# Designing a minibinder for a Cardiobacterium single-stranded DNA-binding protein

The chosen site on this Cardiobacterium single-stranded DNA-binding protein posed a problem of mixed chemistry. Its strands and loops set aromatic and aliphatic side chains among charges and small polar groups, so a binder had to cover the former while finding partners for the latter. All structures and binding outcomes here were computed, not measured.

Target sequence: MMKSLNEVRLIGNVGSEPTIQFTLAGHKVARFSLATGEEWRDTASGELRKKTAWHSVVARKKVADVAEKYCTRGSLLFVGGKLETQEYTDAEGNRRMATQVVADEIIALNATERLTKSDDADDDRLPF

Starting binder sequence: SEDGINELKTRFFDEVERRFGRKALKAAHPFVWDLEFIGGFDVEAALAEIEKKFGPAARDVFRNFAREYRAELQ

The predicted pose of the binder on its target:
């Protein structure tokens, strides 16, 4: 076997609570979106610029349990895993490729003062 | 492009949460996932469900995103 490395490490904010599904074999699957951001100073204008990247994360079995328990909107997470690309044919007959992160490890990083936000006029906005 | 798609997603999620609330945002994320990963995704059925839950304005926002997303893939 040829040596290879397929490893992804992300720290970012959860977009919304995971979608929970079960395979035909009964294995739990959790899906959620994770936002990562970049900031830089524009050399020409001097302005601070920001860009958000959205990652599709899937967790299975025991890792799905962790996602279900700890992933709520706005949670800061570490996600370790690997890239997986799926190819499919869309309704118009075009071949499409979609890439997701298959999580091997999820760690909640903002085990914060309050776990959840109470209602108020000012929402806890995600940085993206 | 990848940057264009991320921009569309960001604007969509921001608009949905702002106009229709967190329950609609919770629906927006799996809608985007299904558009991206499911080749036979029944967009019209999903839009009908959005309309039932959140009204025709929300359906129109979701429909517009789906249209823009597919155009960006080309």
């Amino acid at each position: 076997m040829m040596k290879s490395l397929n490893e992804v490490r992300l720290i970012g904010n959860v977009g919304s609570e995971p979608t929970i599904q079960f395979t035909l074999a009964g294995h739990k699957v959790a899906r959620f979106s994770l936002a990562t951001g970049e900031e830089w100073r524009d050399t020409a204008s001097g302005e601070l610029r920001k860009k958000t990247a959205w990652h599709s994360v899937v967790a299975r079995k025991k890792v799905a349990d962790v996602a279900e328990k700890y992933c709520t909107r706005g949670s800061l997470l570490f996600v370790g895993g690997k890239l997986e690309t799926q190819e499919y044919t869309d309704a118009e007959g075009n071949r499409r490729m979609a890439t997701q992160v298959v999580a091997d490890e999820i760690i909640a990083l903002n085990a914060t003062e309050r776990l959840t936000k109470s209602d108020d006029a000012d929402d806890d906005r995600l940085p993206f | 492009s990848e940057d264009g798609i991320n921009e569309l997603k960001t604007r969509f999620f921001d608009e949905v949460e702002r106009r229709f609330g967190r329950k609609a945002l919770k629906a927006a994320h799996p809608f985007v996932w299904d558009l991206e990963f499911i080749g036979g995704f029944d967009v019209e059925a999903a839009l009908a469900e959005i309309e039932k839950k959140f009204g025709p304005a929300a359906r129109d926002v979701f429909r517009n995103f789906a249209r823009e997303y597919r155009a960006e893939l080309q």

The 74-residue helical binder began with helix 1 against target Trp54 and helix 2 across the strand bearing Ser56. Each mutant carried two swaps and was compared with the parent sequence, the best design up to that point. Swaps always refer to binder residues.

Mutant 1. Glu17→Asp shortened a helix 1 residue salt-bridged to target Arg73, and Phe37→His replaced a helix 2 ring lying against target Ser56, Ala98, Thr99 and Gln100. The calculation favored this mutant, which became the parent sequence. Asp17 kept the bridge, and His37 hydrogen-bonded to Ser56 and Gln100, suggesting that a polar ring suited this patch. Binder Trp33 also reached Gln100, and binder Lys26 paired with target Glu17. Neither swap could be credited alone.

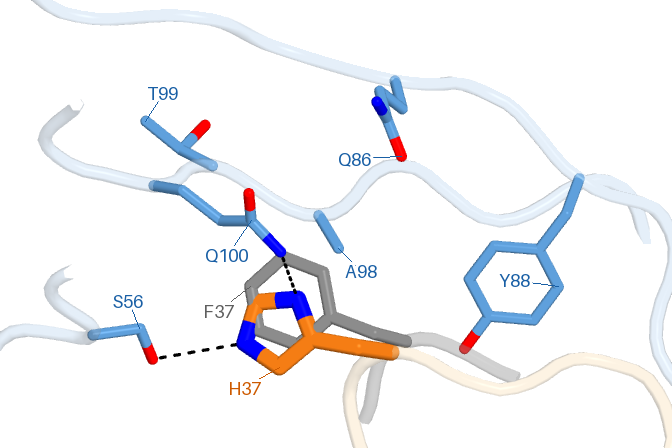
Phe37→His near target Ser56, Ala98 and Gln100, with the old side chain gray, the new one orange and target residues blue. Here and below, any dashes link polar atoms that lie close in one sampled model; the text counts only contacts that most of the models share.

Mutant 2. Asn6→Leu changed a helix 1 residue that touched target Ala53 and hydrogen-bonded to the Trp54 backbone, while Ile38→Met altered a loop residue grazing target Tyr88. The pair was strongly disfavored, and no reliable complex emerged. Leucine's side chain cannot hydrogen-bond, which may have mattered beside an exposed backbone.

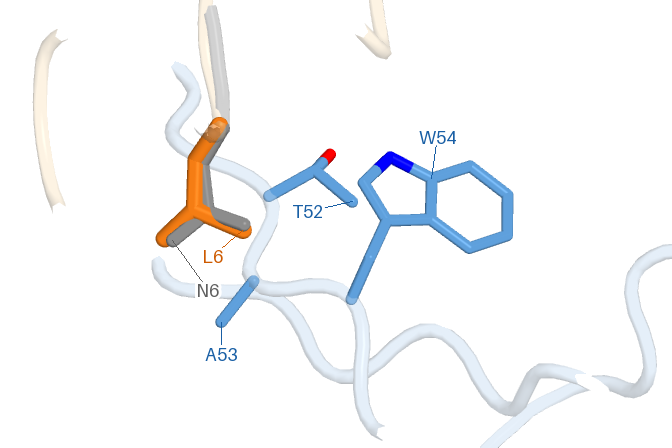
Asn6→Leu, overlaid on the parent pose, beside target Thr52, Ala53 and Trp54.

Mutant 3. Phe13→Tyr added a hydroxyl to a helix 1 ring against target Trp54. Trp33→Phe shrank the helix 2 residue spanning target Arg31, Phe32, Ser56, Val57, Val58 and Gln100. The calculation heavily disfavored the result. Tyr13 still met Trp54, but Phe33 lost Val57, Val58 and Gln100, and binder His29 lost its hydrogen bond to target Ser33. The smaller ring probably covered too little.

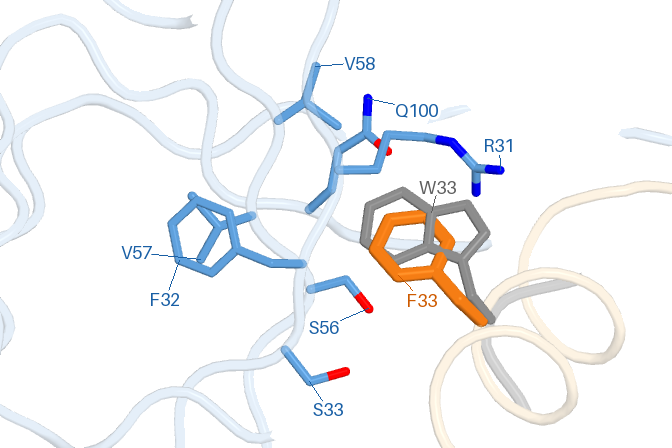
Trp33→Phe among target Arg31, Phe32, Ser56, Val57, Val58 and Gln100.

Mutant 4. Asp17→Gly removed the carboxylate paired with target Arg73, and Gln74→Tyr changed the terminal residue, which brushed target Arg96. This mutant was disfavored by a wide margin and could not be placed confidently. Glycine cannot form the salt bridge and tends to destabilize helices, both plausible costs.

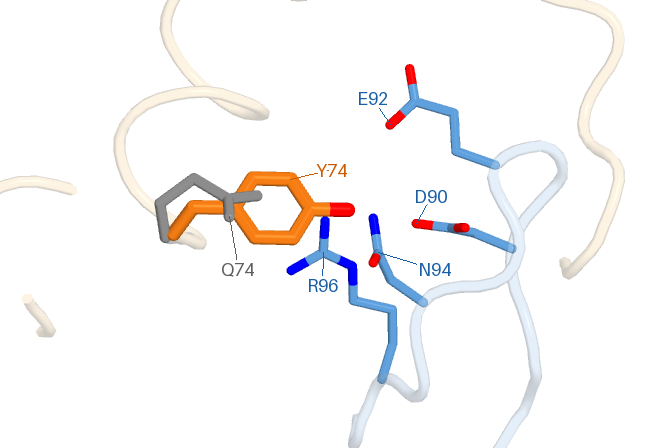
Gln74→Tyr, overlaid on the parent pose, near target Asp90, Glu92 and Arg96.

Mutant 5. Arg22→Asp reversed a helix 2 charge lying against the like-charged target Arg73. His29→Met, in the same helix, replaced a ring that touched target Gly15, Ser16 and Trp54 and hydrogen-bonded to Ser33 and the Gly15 backbone. The calculation strongly disfavored the combination and left its binding mode uncertain. Losing the histidine's bonds may have outweighed any relief of repulsion.

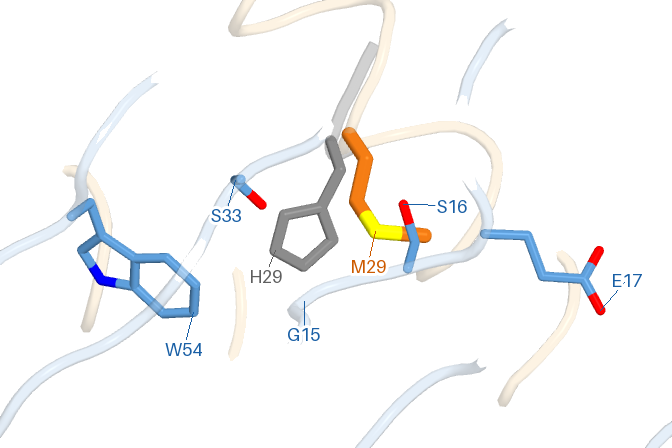
His29→Met, overlaid on the parent pose, near target Gly15, Ser33 and Trp54.

Mutant 6. Thr10→Trp enlarged a helix 1 residue hydrogen-bonded to target Trp54, and Gln74→Thr shortened the terminal side chain at the fringe of target Arg96. The mutant was sharply disfavored, with no dependable placement. An indole may have been too bulky for the space the hydroxyl occupied.

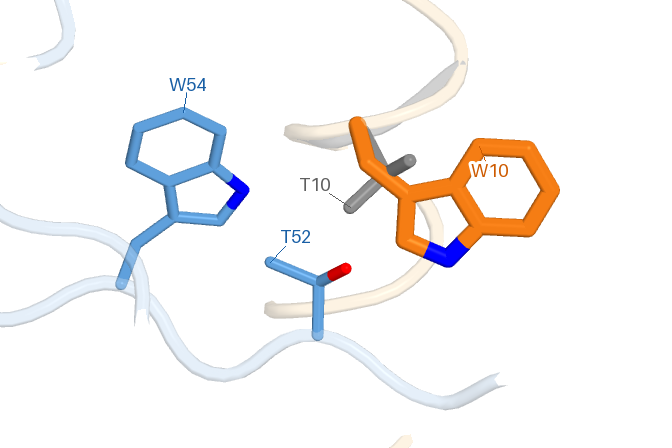
Thr10→Trp, overlaid on the parent pose, beside target Thr52 and Trp54.

Mutant 7. Asn6→Ala removed the amide bonded to the target Trp54 backbone, and Leu25→Ile moved the branch point of a helix 2 residue resting against target Arg73. The calculation came out far against them. Both new residues only skimmed the target, and binder Trp33 and His37 lost packing with target Gln100, suggesting a looser fit well beyond the swaps.

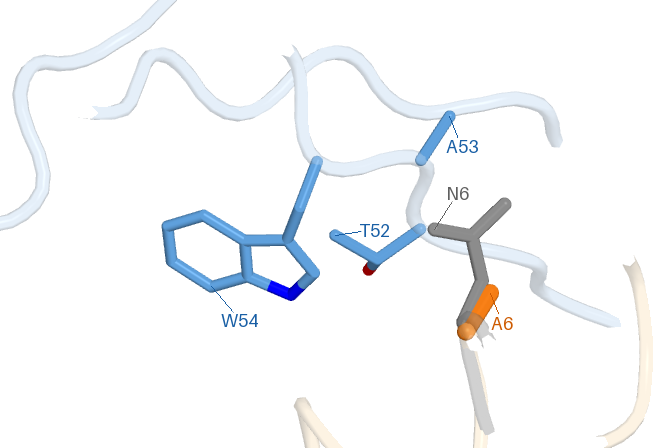
Asn6→Ala beside target Thr52, Ala53 and Trp54.

Mutant 8. Asn6→Ser put a shorter polar group by target Ala53 and Trp54, and Arg22→Tyr removed the positive charge next to target Arg73. These swaps were strongly disfavored. Tyr22 touched target Ser16 and Arg73, but Ser6 seemed too short to make the backbone bond. Binder Leu25 also lost Arg73, and binder His29 its bond to target Gly15.

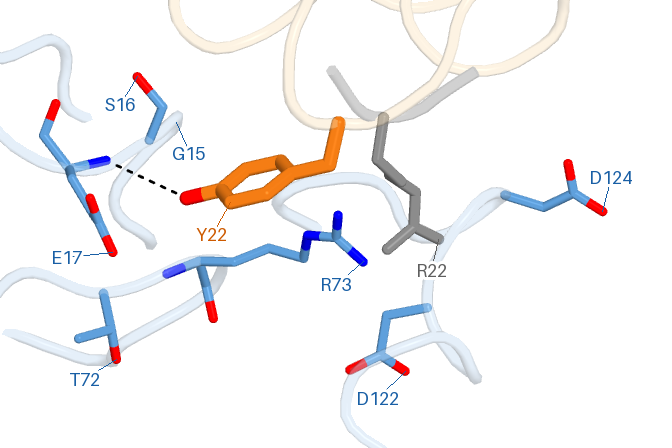
Arg22→Tyr near target Ser16, Glu17 and Arg73.

Mutant 9. His29→Tyr enlarged the ring bonded to target Gly15 and Ser33, while Asp34→Ile replaced the helix 2 carboxylate paired with target Arg31. The calculation disfavored this heavily and found no trustworthy arrangement. Tyrosine probably could not reproduce histidine's bonding geometry, and isoleucine offered the arginine no countercharge.

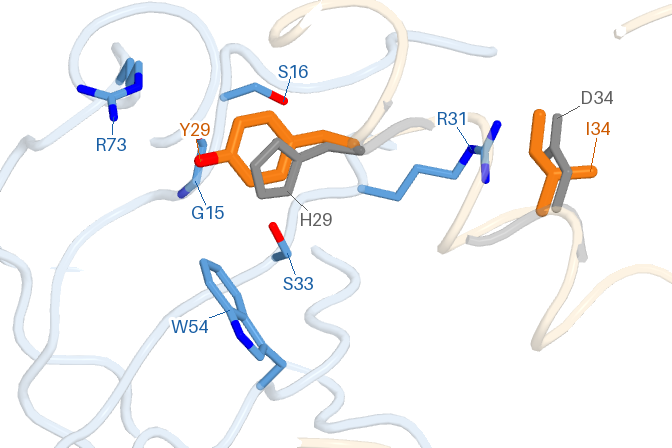
His29→Tyr and Asp34→Ile, overlaid on the parent pose, near target Gly15, Arg31 and Ser33.

Mutant 10. Leu25→Phe brought a ring to the contact with target Arg73, and Trp33→Tyr altered the broad contact around target Ser56. The pair was greatly disfavored, and its docking was uncertain. As in mutant 3, a single ring may have been a poor substitute for the indole.

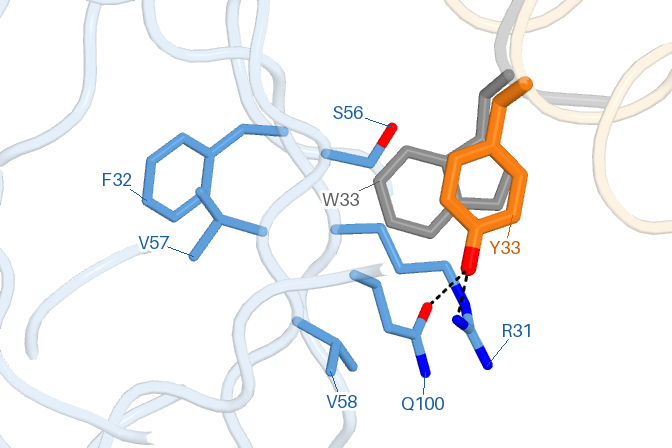
Trp33→Tyr among target Arg31, Ser56, Val58 and Gln100.

Mutant 11. Asn6→Leu again replaced the amide bonded to the target Trp54 backbone, now alongside Asp34→Gln, which neutralized the partner of target Arg31. Strongly disfavored by the calculation, this mutant had no reliable bound structure. Giving up either polar link could have been responsible.

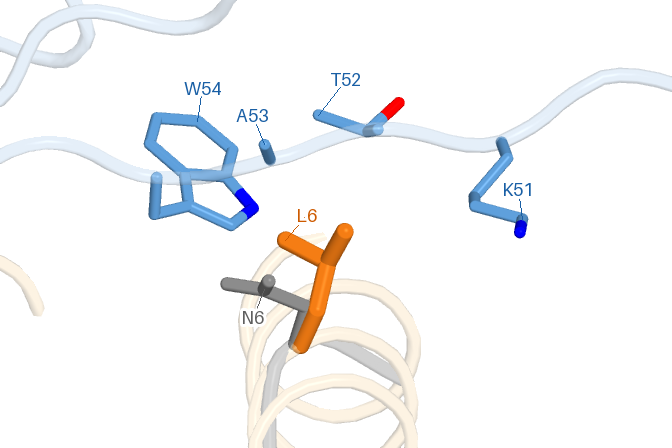
Asn6→Leu, overlaid on the parent pose, near target Lys51, Ala53 and Trp54.

Mutant 12. His29→Phe removed the ring nitrogens facing target Gly15 and Ser33, and Asp34→Gln removed the charge facing target Arg31. The calculation disfavored them by a large margin, without settling on a complex. Aromaticity at position 29 and neutral polarity at 34 were apparently insufficient together.

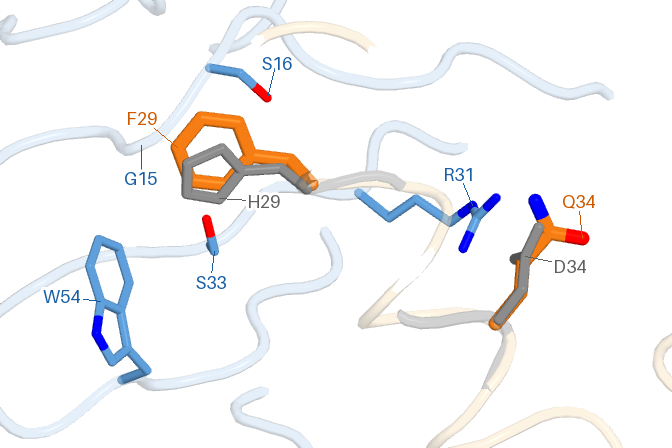
His29→Phe and Asp34→Gln, overlaid on the parent pose, near target Gly15, Arg31 and Ser33.

Mutant 13. Lys9→Ile changed a helix 1 residue lying along target Trp54, and Leu35→Tyr enlarged a helix 2 residue glancing off target Tyr88. The mutant was heavily disfavored. Ile9 still met Trp54, and Tyr35 remained peripheral. Binder Arg70 gained contact with target Glu92, but binder Leu25, Lys26 and Trp33 lost their links to target Arg73, Glu17 and Gln100, respectively. The local contacts did not explain these distant losses.

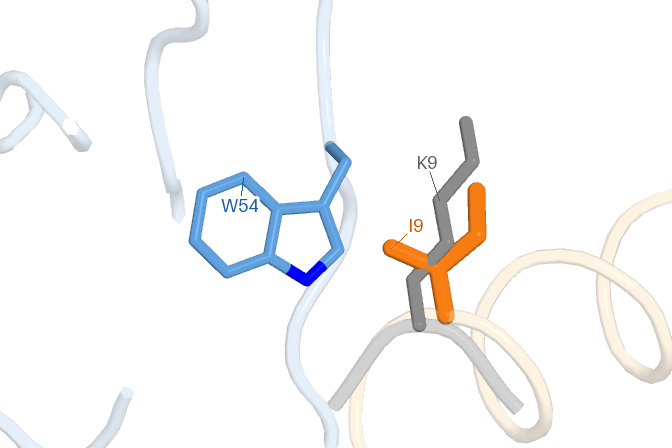
Lys9→Ile beside target Trp54.

Mutant 14. Thr10→Tyr replaced a hydrogen-bond partner of target Trp54, and His29→Thr shortened the residue linking target Gly15 and Ser33. The calculation strongly disfavored the mutant and placed it differently, with Tyr10 against target Leu76 and Thr29 against target Leu109. The original polar contacts may have helped to specify where the binder sat.

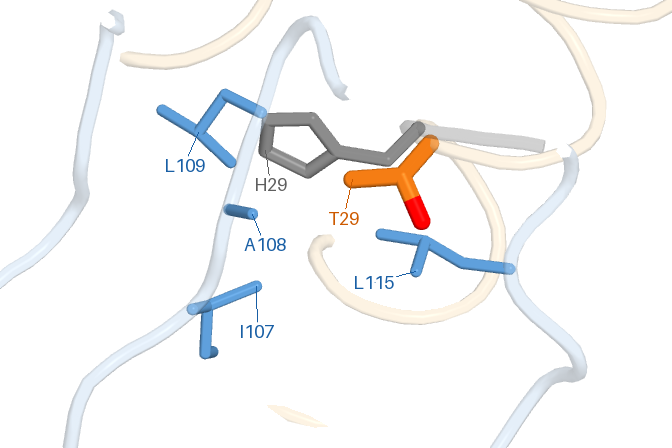
His29→Thr, with the old binder overlaid on the new pose, near target Ile107, Ala108 and Leu109.

Mutant 15. Leu25→His put a polar ring against target Arg73, and Glu68→Asp shortened a helix 4 residue with no persistent target contact. This pair was favored by the calculation and became the parent sequence. His25 kept Arg73 and added target Phe128, while Asp68 still made no steady contact. The added aromatic contact was a plausible reason, though neither swap was tested alone.

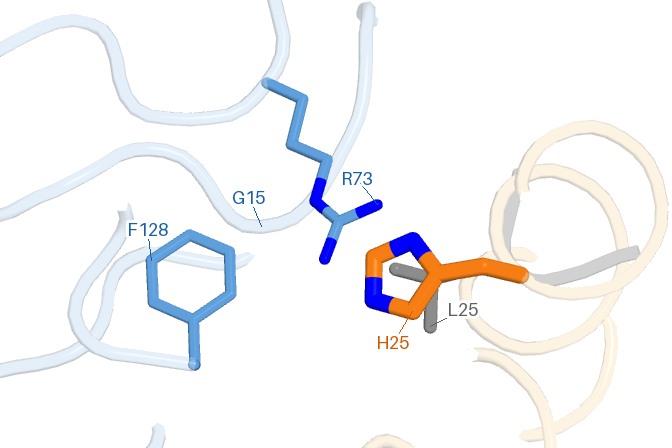
Leu25→His near target Gly15, Arg73 and Phe128.

Mutant 16. Lys26→Tyr removed the helix 2 charge paired with target Glu17. Gly39→Gln added a side chain to a loop residue whose backbone hydrogen-bonded to that of target Ala91. The calculation sharply disfavored the result and gave no credible placement. Either the missing salt bridge or a less flexible loop might have been the cause.

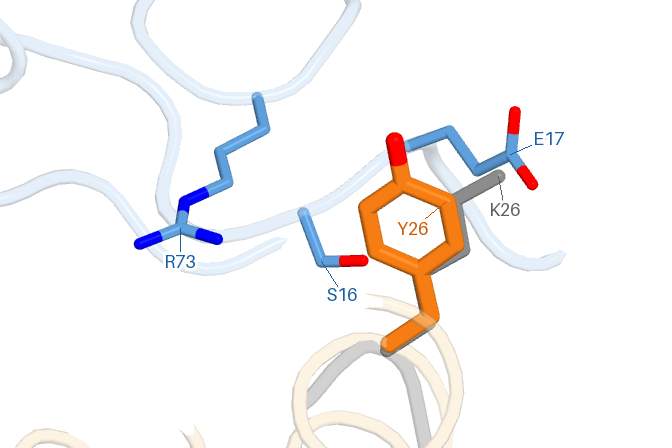
Lys26→Tyr, overlaid on the parent pose, near target Ser16, Glu17 and Arg73.

Mutant 17. Phe13→Met replaced the ring against target Trp54, and His29→Phe replaced the histidine bonded to target Gly15 and Ser33. The mutant was strongly disfavored, its position on the target unresolved. It probably gave up both aromatic packing and hydrogen bonding around Trp54.

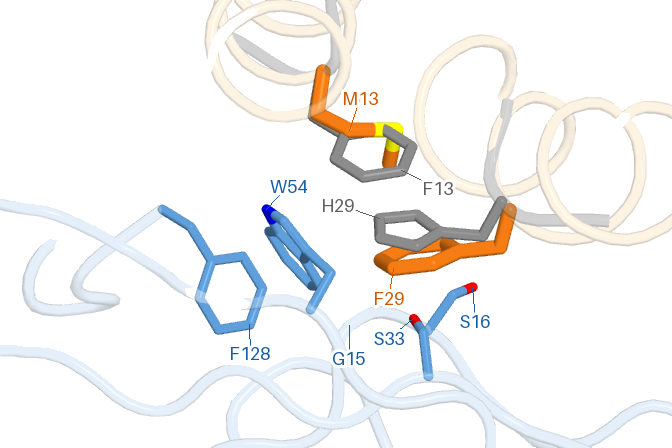
His29→Phe and Phe13→Met, overlaid on the parent pose, near target Gly15, Ser33 and Trp54.

The best design was mutant 15, carrying Glu17→Asp, Leu25→His, Phe37→His and Glu68→Asp. The calculation favored it over the starting binder and predicted its interface with confidence.

Final binder sequence: SEDGINELKTRFFDEVDRRFGRKAHKAAHPFVWDLEHIGGFDVEAALAEIEKKFGPAARDVFRNFARDYRAELQ

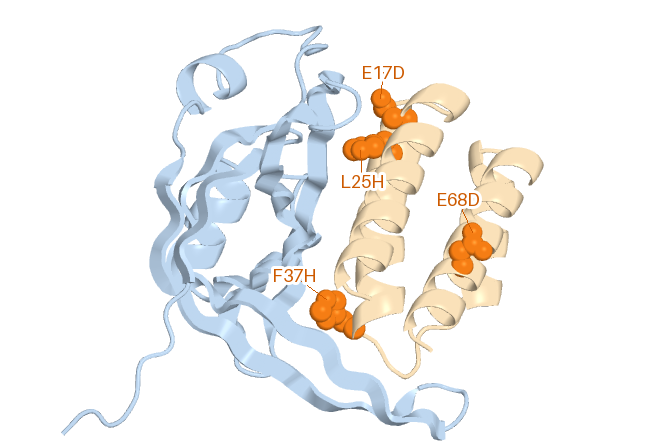
The final complex, with the target pale blue, the binder pale orange and side chains that differ from the start as orange spheres.

Because swaps came in pairs, preferences at single positions remained inferences. The predictions favored surrounding target Trp54 with binder Asn6 for the backbone bond, Thr10 for a compact hydrogen-bond partner, and Lys9 and Phe13 for packing. On helix 2 they favored the large Trp33 across the strand surface and histidines elsewhere: His29 at target Gly15 and Ser33, His37 at target Ser56 and Gln100, and His25 at target Arg73 and Phe128. They also favored keeping complementary charges, with binder Asp17, Lys26 and Asp34 facing target Arg73, Glu17 and Arg31.

The swaps to avoid, on these predictions, were those that shrank binder Trp33, replaced Asn6 or His29, enlarged Thr10 or removed a salt bridge. Mutants that traded polar contacts for hydrophobic bulk were consistently disfavored, and the preferred surface combined close packing with well-placed hydrogen bonds.